# Fitting a nanobody to an AraC-type domain

A glutamate sits on a strand of the target, with an arginine and a patch of hydrophobic side chains nearby. The target is an AraC-type arabinose-binding/dimerisation domain-containing protein from Bacteroidota, and the binder is a 124-residue nanobody. All structures here are predicted, and the binding outcomes are computed from them rather than measured.

Target sequence: MKLHQKLSYISLGRGGYVIYHDDQGEIKFDYEFGGGDCVAIIFVPEPNHWHKQTGRNESERLQILTFVAQQAIRDKAPGCRYEISDKFIELVNSH

Starting nanobody: DVQLVESGGGLVQPGGSLRLSCAYSGSTSGILFIDWYRQAPGKERELVAGIALLKSLPADSTNYADSVKGRFTISRDSAKNTVYLQMNSLKPEDTAVYYCNAILPGGGRRAQYWGQGTQVTVSS

Here is the predicted structure of the unmutated complex.
Amino acid sequence: MKLHQKLSYISLGRGGYVIYHDDQGEIKFDYEFGGGDCVAIIFVPEPNHWHKQTGRNESERLQILTFVAQQAIRDKAPGCRYEISDKFIELVNSH
Amino acid sequence: DVQLVESGGGLVQPGGSLRLSCAYSGSTSGILFIDWYRQAPGKERELVAGIALLKSLPADSTNYADSVKGRFTISRDSAKNTVYLQMNSLKPEDTAVYYCNAILPGGGRRAQYWGQGTQVTVSS
Repeated sequence: MKLHQKLSYISLGRGGYVIYHDDQGEIKFDYEFGGGDCVAIIFVPEPNHWHKQTGRNESERLQILTFVAQQAIRDKAPGCRYEISDKFIELVNSH
Repeated sequence: DVQLVESGGGLVQPGGSLRLSCAYSGSTSGILFIDWYRQAPGKERELVAGIALLKSLPADSTNYADSVKGRFTISRDSAKNTVYLQMNSLKPEDTAVYYCNAILPGGGRRAQYWGQGTQVTVSS
């Protein structure tokens, strides 16, 4: 488990950046808010491009993205669920 | 690359209606959102309405600026690769150039494409 994990946000209209921080530095992810209560997309590097684009080991990708998804829900979209895929974190209605 | 062409603008009296069209072409299968923005002279470009095209999201999830809710409706016809903005009860403050915008993934990031705009003028 990484210490001092946190997010910061930069809004640029309906989209912007989610910035992940830990002891090793920062990763900036683009995001787009799609409307409604829980529709958002965070754009993420695919597993085979993760190391090149972030400098992080591929084995850390899911751990980092899980923190990003969970913390973004706490900060911006309480009550939503998330899905992580090769290209996206999606924040969606839980039903 | 994605190309966007707006049409349907014009001069209309207050209280009138217009329907704008945004025809999209090119590499369109990955489009996540289509948005309408507008820009009045001397003002910043502002979001008017948006529609999600991403299959994993609720179908036709839409968003509106407060100033147009109840008067404007965004919709799509995916068979024609076109998004519409139906504008009813038009007011002089709706006068602006209206731009269509597409949001796609690109290399792990957000990519945007813009049309050249269509003029809407609401004047008596």

Numbering runs sequentially along each chain, not by an antibody scheme. At the start, that glutamate, target Glu32, forms a salt bridge with binder Arg110 and touches binder Phe33 and Ile103. Binder Asp35 pairs with target Arg14, while binder Leu32 and Pro105 rest on target Phe43 and Phe88. Each variant is made from, and compared with, the best design so far, called the incumbent.

## Leu54 to Phe and Gln112 to Arg

Would Leu54 to Phe with Gln112 to Arg disrupt binding? No, the pair is predicted to enhance it, and both are kept.

In CDR2, Leu54 touches target Ile41, while the larger Phe also reaches Val39. In CDR3, Gln112 has no lasting partner, but Arg forms a salt bridge with target Glu32. Either the wider hydrophobic contact or the charge pairing could account for the gain.

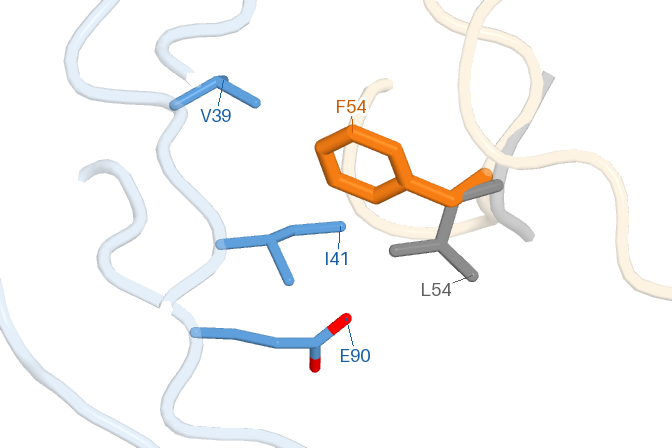
Leu54 to Phe near target Val39, Ile41 and Glu90, with the old side chain gray, the new one orange and target residues blue. The close-ups each come from a single predicted structure, whose polar contacts are dashed; the text follows the consensus of the predictions, so the two can differ.

## Leu57 to Tyr

Is the nanobody a worse binder after Leu57 to Tyr? No, it is predicted to bind better, and becomes the incumbent.

This CDR2 residue trades packing against target Val39 for a hydrogen bond from its backbone to target Asn93. That bond does not use the ring, so Tyr may help by shifting how the loop lies.

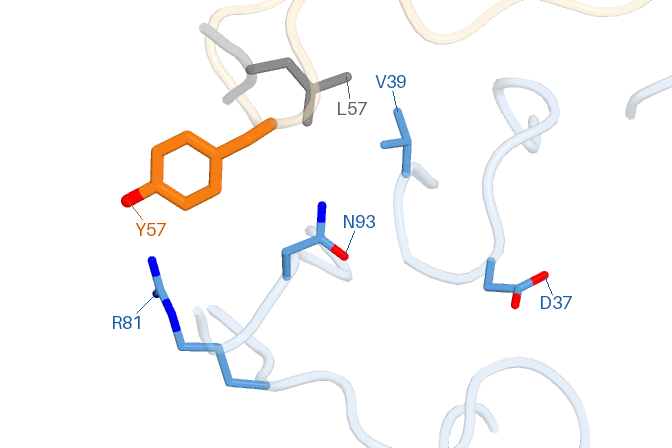
Leu57 to Tyr, with target Val39, Arg81 and Asn93.

## Phe54 to Pro and Tyr57 to Leu

What should Phe54 to Pro with Tyr57 to Leu do to binding? They are predicted to weaken it greatly, so the incumbent stays.

Pro54 loses the ring's contact with target Val39. Leu57 settles on target Val39 and Ile41 but gives up the bond to Asn93. This undoes the previous gain, and proline may also distort CDR2.

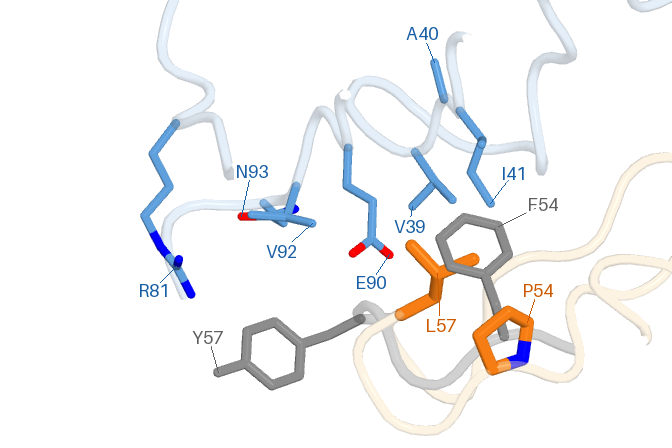
Phe54 to Pro and Tyr57 to Leu, with target Val39, Ile41 and Asn93.

## Leu104 to Val

Is Leu104 to Val good or bad for binding? Bad, by prediction, and Leu stays.

Leu104 in CDR3 only grazes target Phe43, and Val makes no lasting contact. Binder Phe54 also loses its hold on target Val39, so the leucine may support the interface indirectly.

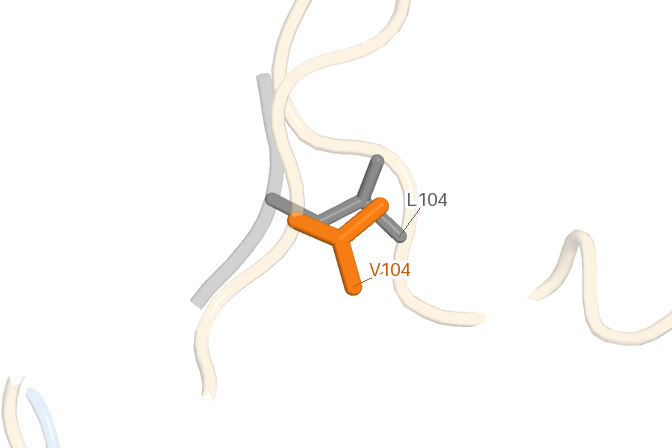
Leu104 to Val, with no target residue near enough to draw.

## Phe33 to Leu

Is the binder likely to gain or lose affinity with Phe33 to Leu? It is predicted to lose a great deal, and Phe stays.

In CDR1, the ring lies against target Arg14, Glu32 and Gly34. Leu keeps the latter two but misses Arg14. An aromatic face suits arginine's flat, charged group, which may explain the loss.

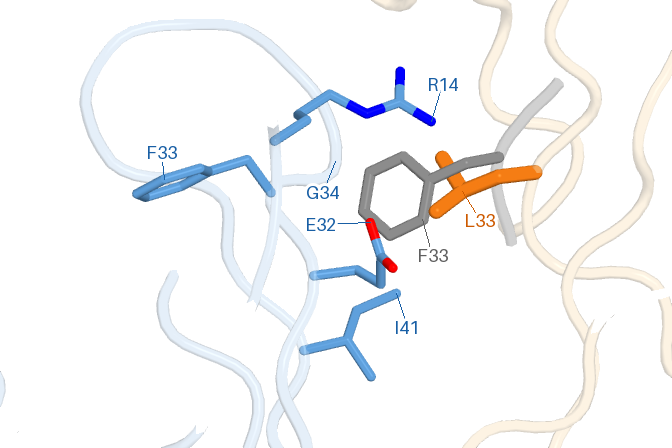
Binder Phe33 to Leu, with target Arg14, Glu32 and Gly34.

## Gly107 to Asp and Arg109 to Gly

Would the nanobody bind better or worse after Gly107 to Asp and Arg109 to Gly? Neither: predicted binding is similar, and the incumbent stands.

Gly107 in CDR3 only brushes target Gln53. Asp hydrogen bonds to target His49 and Gln53, though near the like-charged Glu46. Gly109 meanwhile forfeits the salt bridge to target Asp30. The effects may cancel, or both may be small.

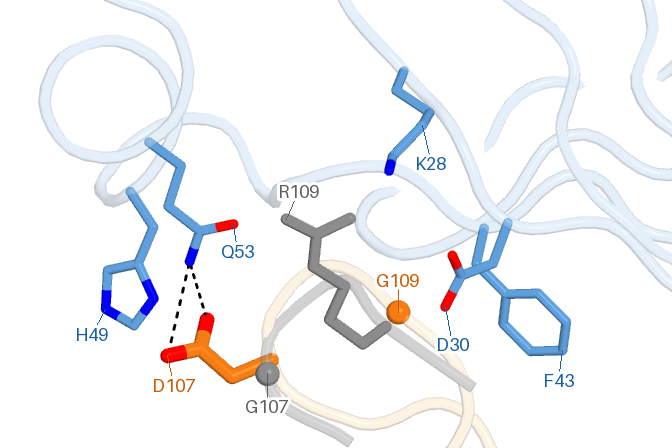
Gly107 to Asp and Arg109 to Gly, with target Asp30, His49 and Gln53.

## Arg110 to Tyr

Would Arg110 to Tyr disrupt binding? Yes, the prediction is far worse, and Arg stays.

This CDR3 arginine pairs with target Glu32, hydrogen bonds to the backbones of Gly16 and Tyr31, and lies against Asp30 and Phe43. With Tyr, the nanobody cannot be placed reliably. A neutral ring presumably cannot replace that network.

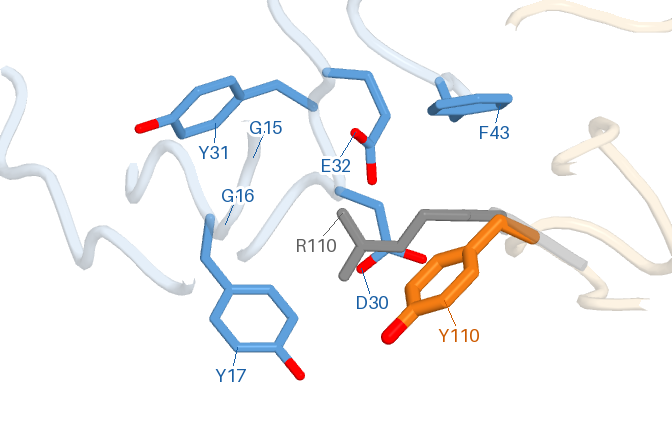
Arg110 to Tyr, laid onto the incumbent's pose, with target Gly16, Tyr31 and Glu32.

## Phe33 to Asp and Ser56 to Ile

Is the nanobody a worse binder after Phe33 to Asp and Ser56 to Ile? Yes, far worse in the prediction, and neither is kept.

No dependable binding arrangement emerges. Asp would replace the ring beside target Glu32 with a repelling charge. In CDR2, Ile lacks the hydroxyl that Ser56 offers target Glu90. Either could be responsible.

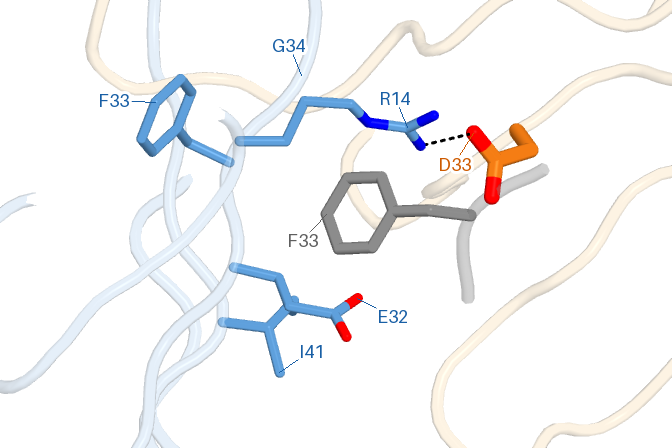
Binder Phe33 to Asp, with target Arg14, Glu32 and Gly34.

## Ile103 to His and Arg109 to Ser

What would you expect from Ile103 to His with Arg109 to Ser? Predicted binding weakens sharply, and both are dropped.

In the incumbent's CDR3, Ile103 rests on target Glu32 and Arg109 pairs with target Asp30. The variant's placement is uncertain. His may fit poorly and Ser cannot form a salt bridge, but their effects cannot be separated.

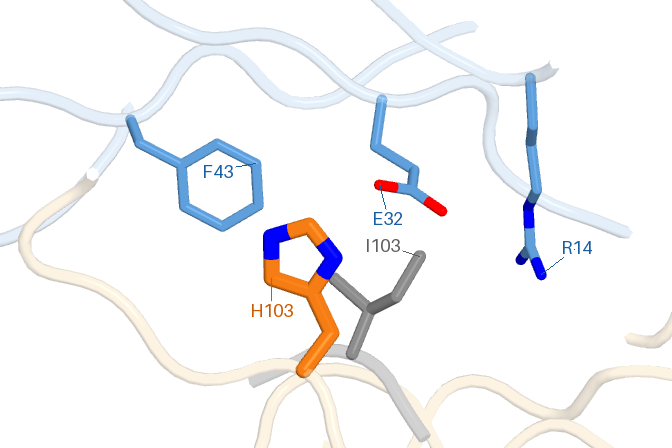
Ile103 to His, with target Arg14, Glu32 and Phe43.

## Phe33 to His and Arg110 to Tyr

Are binder Phe33 to His and Arg110 to Tyr good or bad together? Very bad for predicted binding, so the incumbent holds.

Both original side chains touch target Glu32, and the variant has no convincing position on the target. Tyr110 already fares badly alone, so this says little about His33.

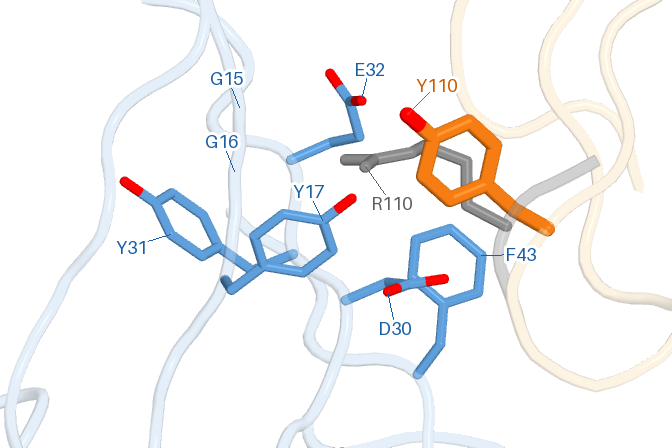
Arg110 to Tyr, overlaid on the incumbent's pose, with target Asp30, Glu32 and Phe43.

## Leu32 to Lys and Ile103 to Met

Should affinity rise or fall with Leu32 to Lys and Ile103 to Met? It is predicted to fall steeply, and neither carries forward.

Leu32 in CDR1 covers target Ile41, Phe43 and Phe88, a hydrophobic patch where burying lysine's charge would probably be costly. Met103 might also upset the packing against target Glu32. The modelled complex is too uncertain to show either effect.

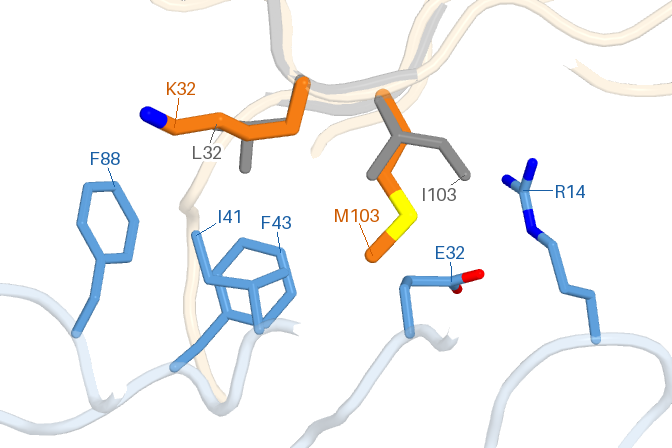
Leu32 to Lys and Ile103 to Met, laid onto the incumbent's pose, with target Glu32, Ile41, Phe43 and Phe88.

## Arg109 to Tyr

Would the nanobody bind better or worse after Arg109 to Tyr? Much worse, the prediction says, and Arg stays.

The salt bridge to target Asp30 gives way to glancing contact with Asp30 and Phe43. Binder Arg110 now pairs with Asp30 but loses its bond to target Tyr31, and binder Phe54 leaves target Val39. Since Gly109 is tolerated alongside Asp107, disturbance by the bulky ring may matter beyond the lost charge.

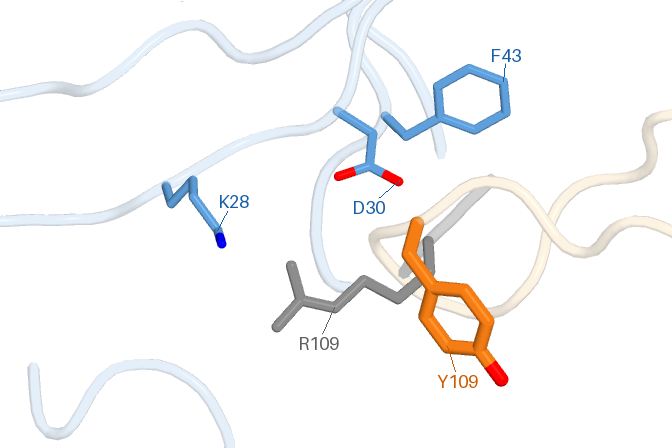
Arg109 to Tyr, with target Lys28, Asp30 and Phe43.

## Phe33 to Arg and Pro105 to Leu

Would binder Phe33 to Arg with Pro105 to Leu disrupt binding? Yes, severe disruption is predicted, and both are discarded.

The variant cannot be positioned with confidence. Arg33 would bring positive charge to where the ring meets target Arg14. Leu105 would replace the rigid CDR3 proline seated on target Phe43 and Phe88. Either mutation might do the damage.

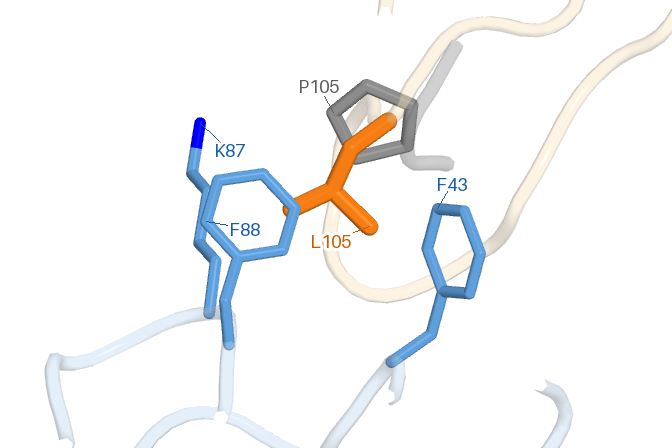
Pro105 to Leu, overlaid on the incumbent's pose, with target Phe43, Lys87 and Phe88.

## Lys55 to Pro and Gly107 to Asp

Is the nanobody a worse binder after Lys55 to Pro and Gly107 to Asp? No, it is predicted to bind better, and both join the incumbent.

Lys55 in CDR2 has no consistent partner, whereas Pro nestles against target Phe88 and Glu90. The backbone of neighbouring Ser56 gains hydrogen bonds to target Arg81 and Glu90, suggesting that proline steadies the loop. Asp107 again bonds to target His49 and Gln53, this time with binder Arg109 intact. Neither mutation is tested alone, so the credit belongs to the pair.

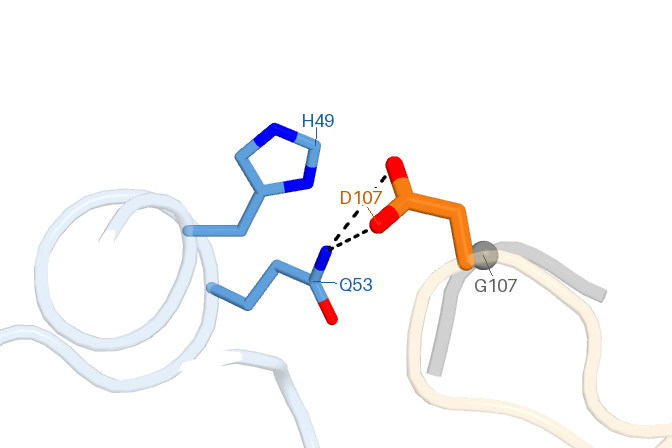
Gly107 to Asp, with target His49 and Gln53.

## Phe33 to Tyr

What should binder Phe33 to Tyr do to binding strength? It is predicted to weaken it greatly, and Phe stays.

Tyr still touches target Arg14, Glu32 and Gly34, and adds a hydrogen bond to the Gly34 backbone. However, it loses target Phe33 and Ile41, while binder Leu47 parts from Arg14 and binder Pro55 from target Phe88. Making room for the hydroxyl may cost more than the new bond returns.

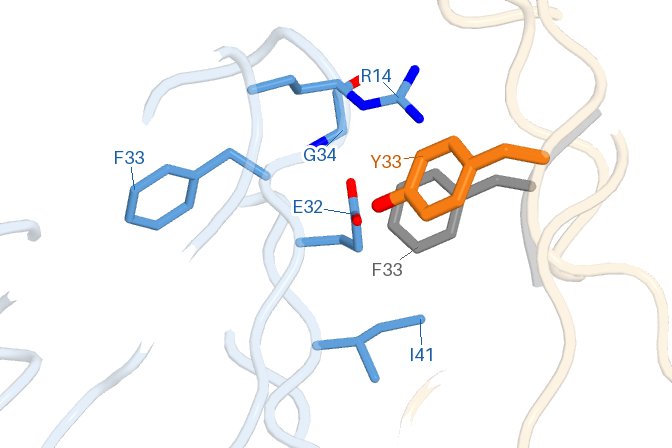
Binder Phe33 to Tyr, with target Arg14, Phe33, Gly34 and Ile41.

## Asp35 to Arg and Asp107 to Leu

Are Asp35 to Arg and Asp107 to Leu good or bad for binding? Very bad, by prediction, and neither is adopted.

Asp35 in CDR1 pairs with target Arg14, which Arg would probably repel. Leu107 cannot make aspartate's hydrogen bonds to target His49 and Gln53. With both changed and no reliable complex, the cause remains open.

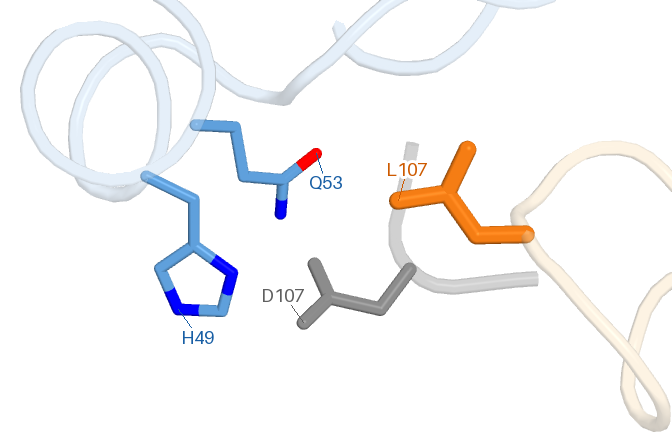
Asp107 to Leu, laid onto the incumbent's pose, with target His49 and Gln53.

## What this target wants from a binder

The best design carries Leu54 to Phe, Lys55 to Pro, Leu57 to Tyr, Gly107 to Asp and Gln112 to Arg. It is predicted to bind far better than the starting nanobody, with a confidently modelled interface.

Final sequence: DVQLVESGGGLVQPGGSLRLSCAYSGSTSGILFIDWYRQAPGKERELVAGIALFPSYPADSTNYADSVKGRFTISRDSAKNTVYLQMNSLKPEDTAVYYCNAILPGDGRRARYWGQGTQVTVSS

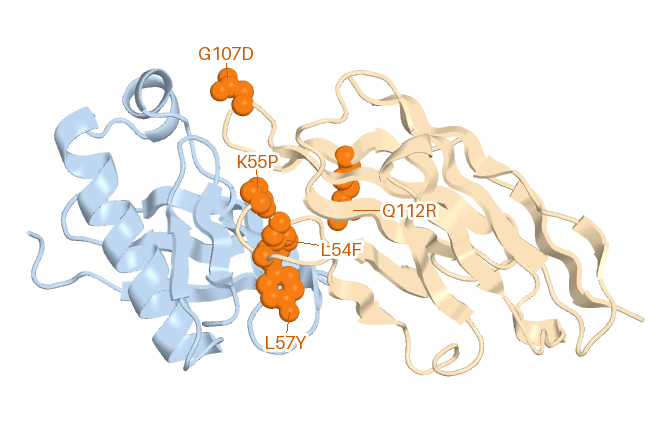
The whole final complex, with the target pale blue, the binder pale orange and side chains that differ from the start as orange spheres.

The predictions favor matching the site's charges. Binder arginines at 109, 110 and 112 face target Asp30 and Glu32, and tyrosine serves poorly at 109 or 110. Binder Asp35 meets target Arg14, and binder Asp107 offers hydrogen bonds to target His49 and Gln53.

They also favor closely fitted nonpolar side chains. Binder Leu32, Ile103 and Pro105 gather around target Phe43, with Leu preferred over Val at binder position 104. In CDR2, Phe54 covers target Val39 and Ile41, Pro55 meets target Phe88, and Tyr57 ends up against target Val92. Binder position 33 appears to need phenylalanine itself, since even Leu and Tyr fare far worse.

The clearest changes to avoid are replacements of binder Phe33 or Arg110. Paired mutations also caution, less directly, against placing charge on the hydrophobic patch or setting like charges against target Arg14 and Glu32.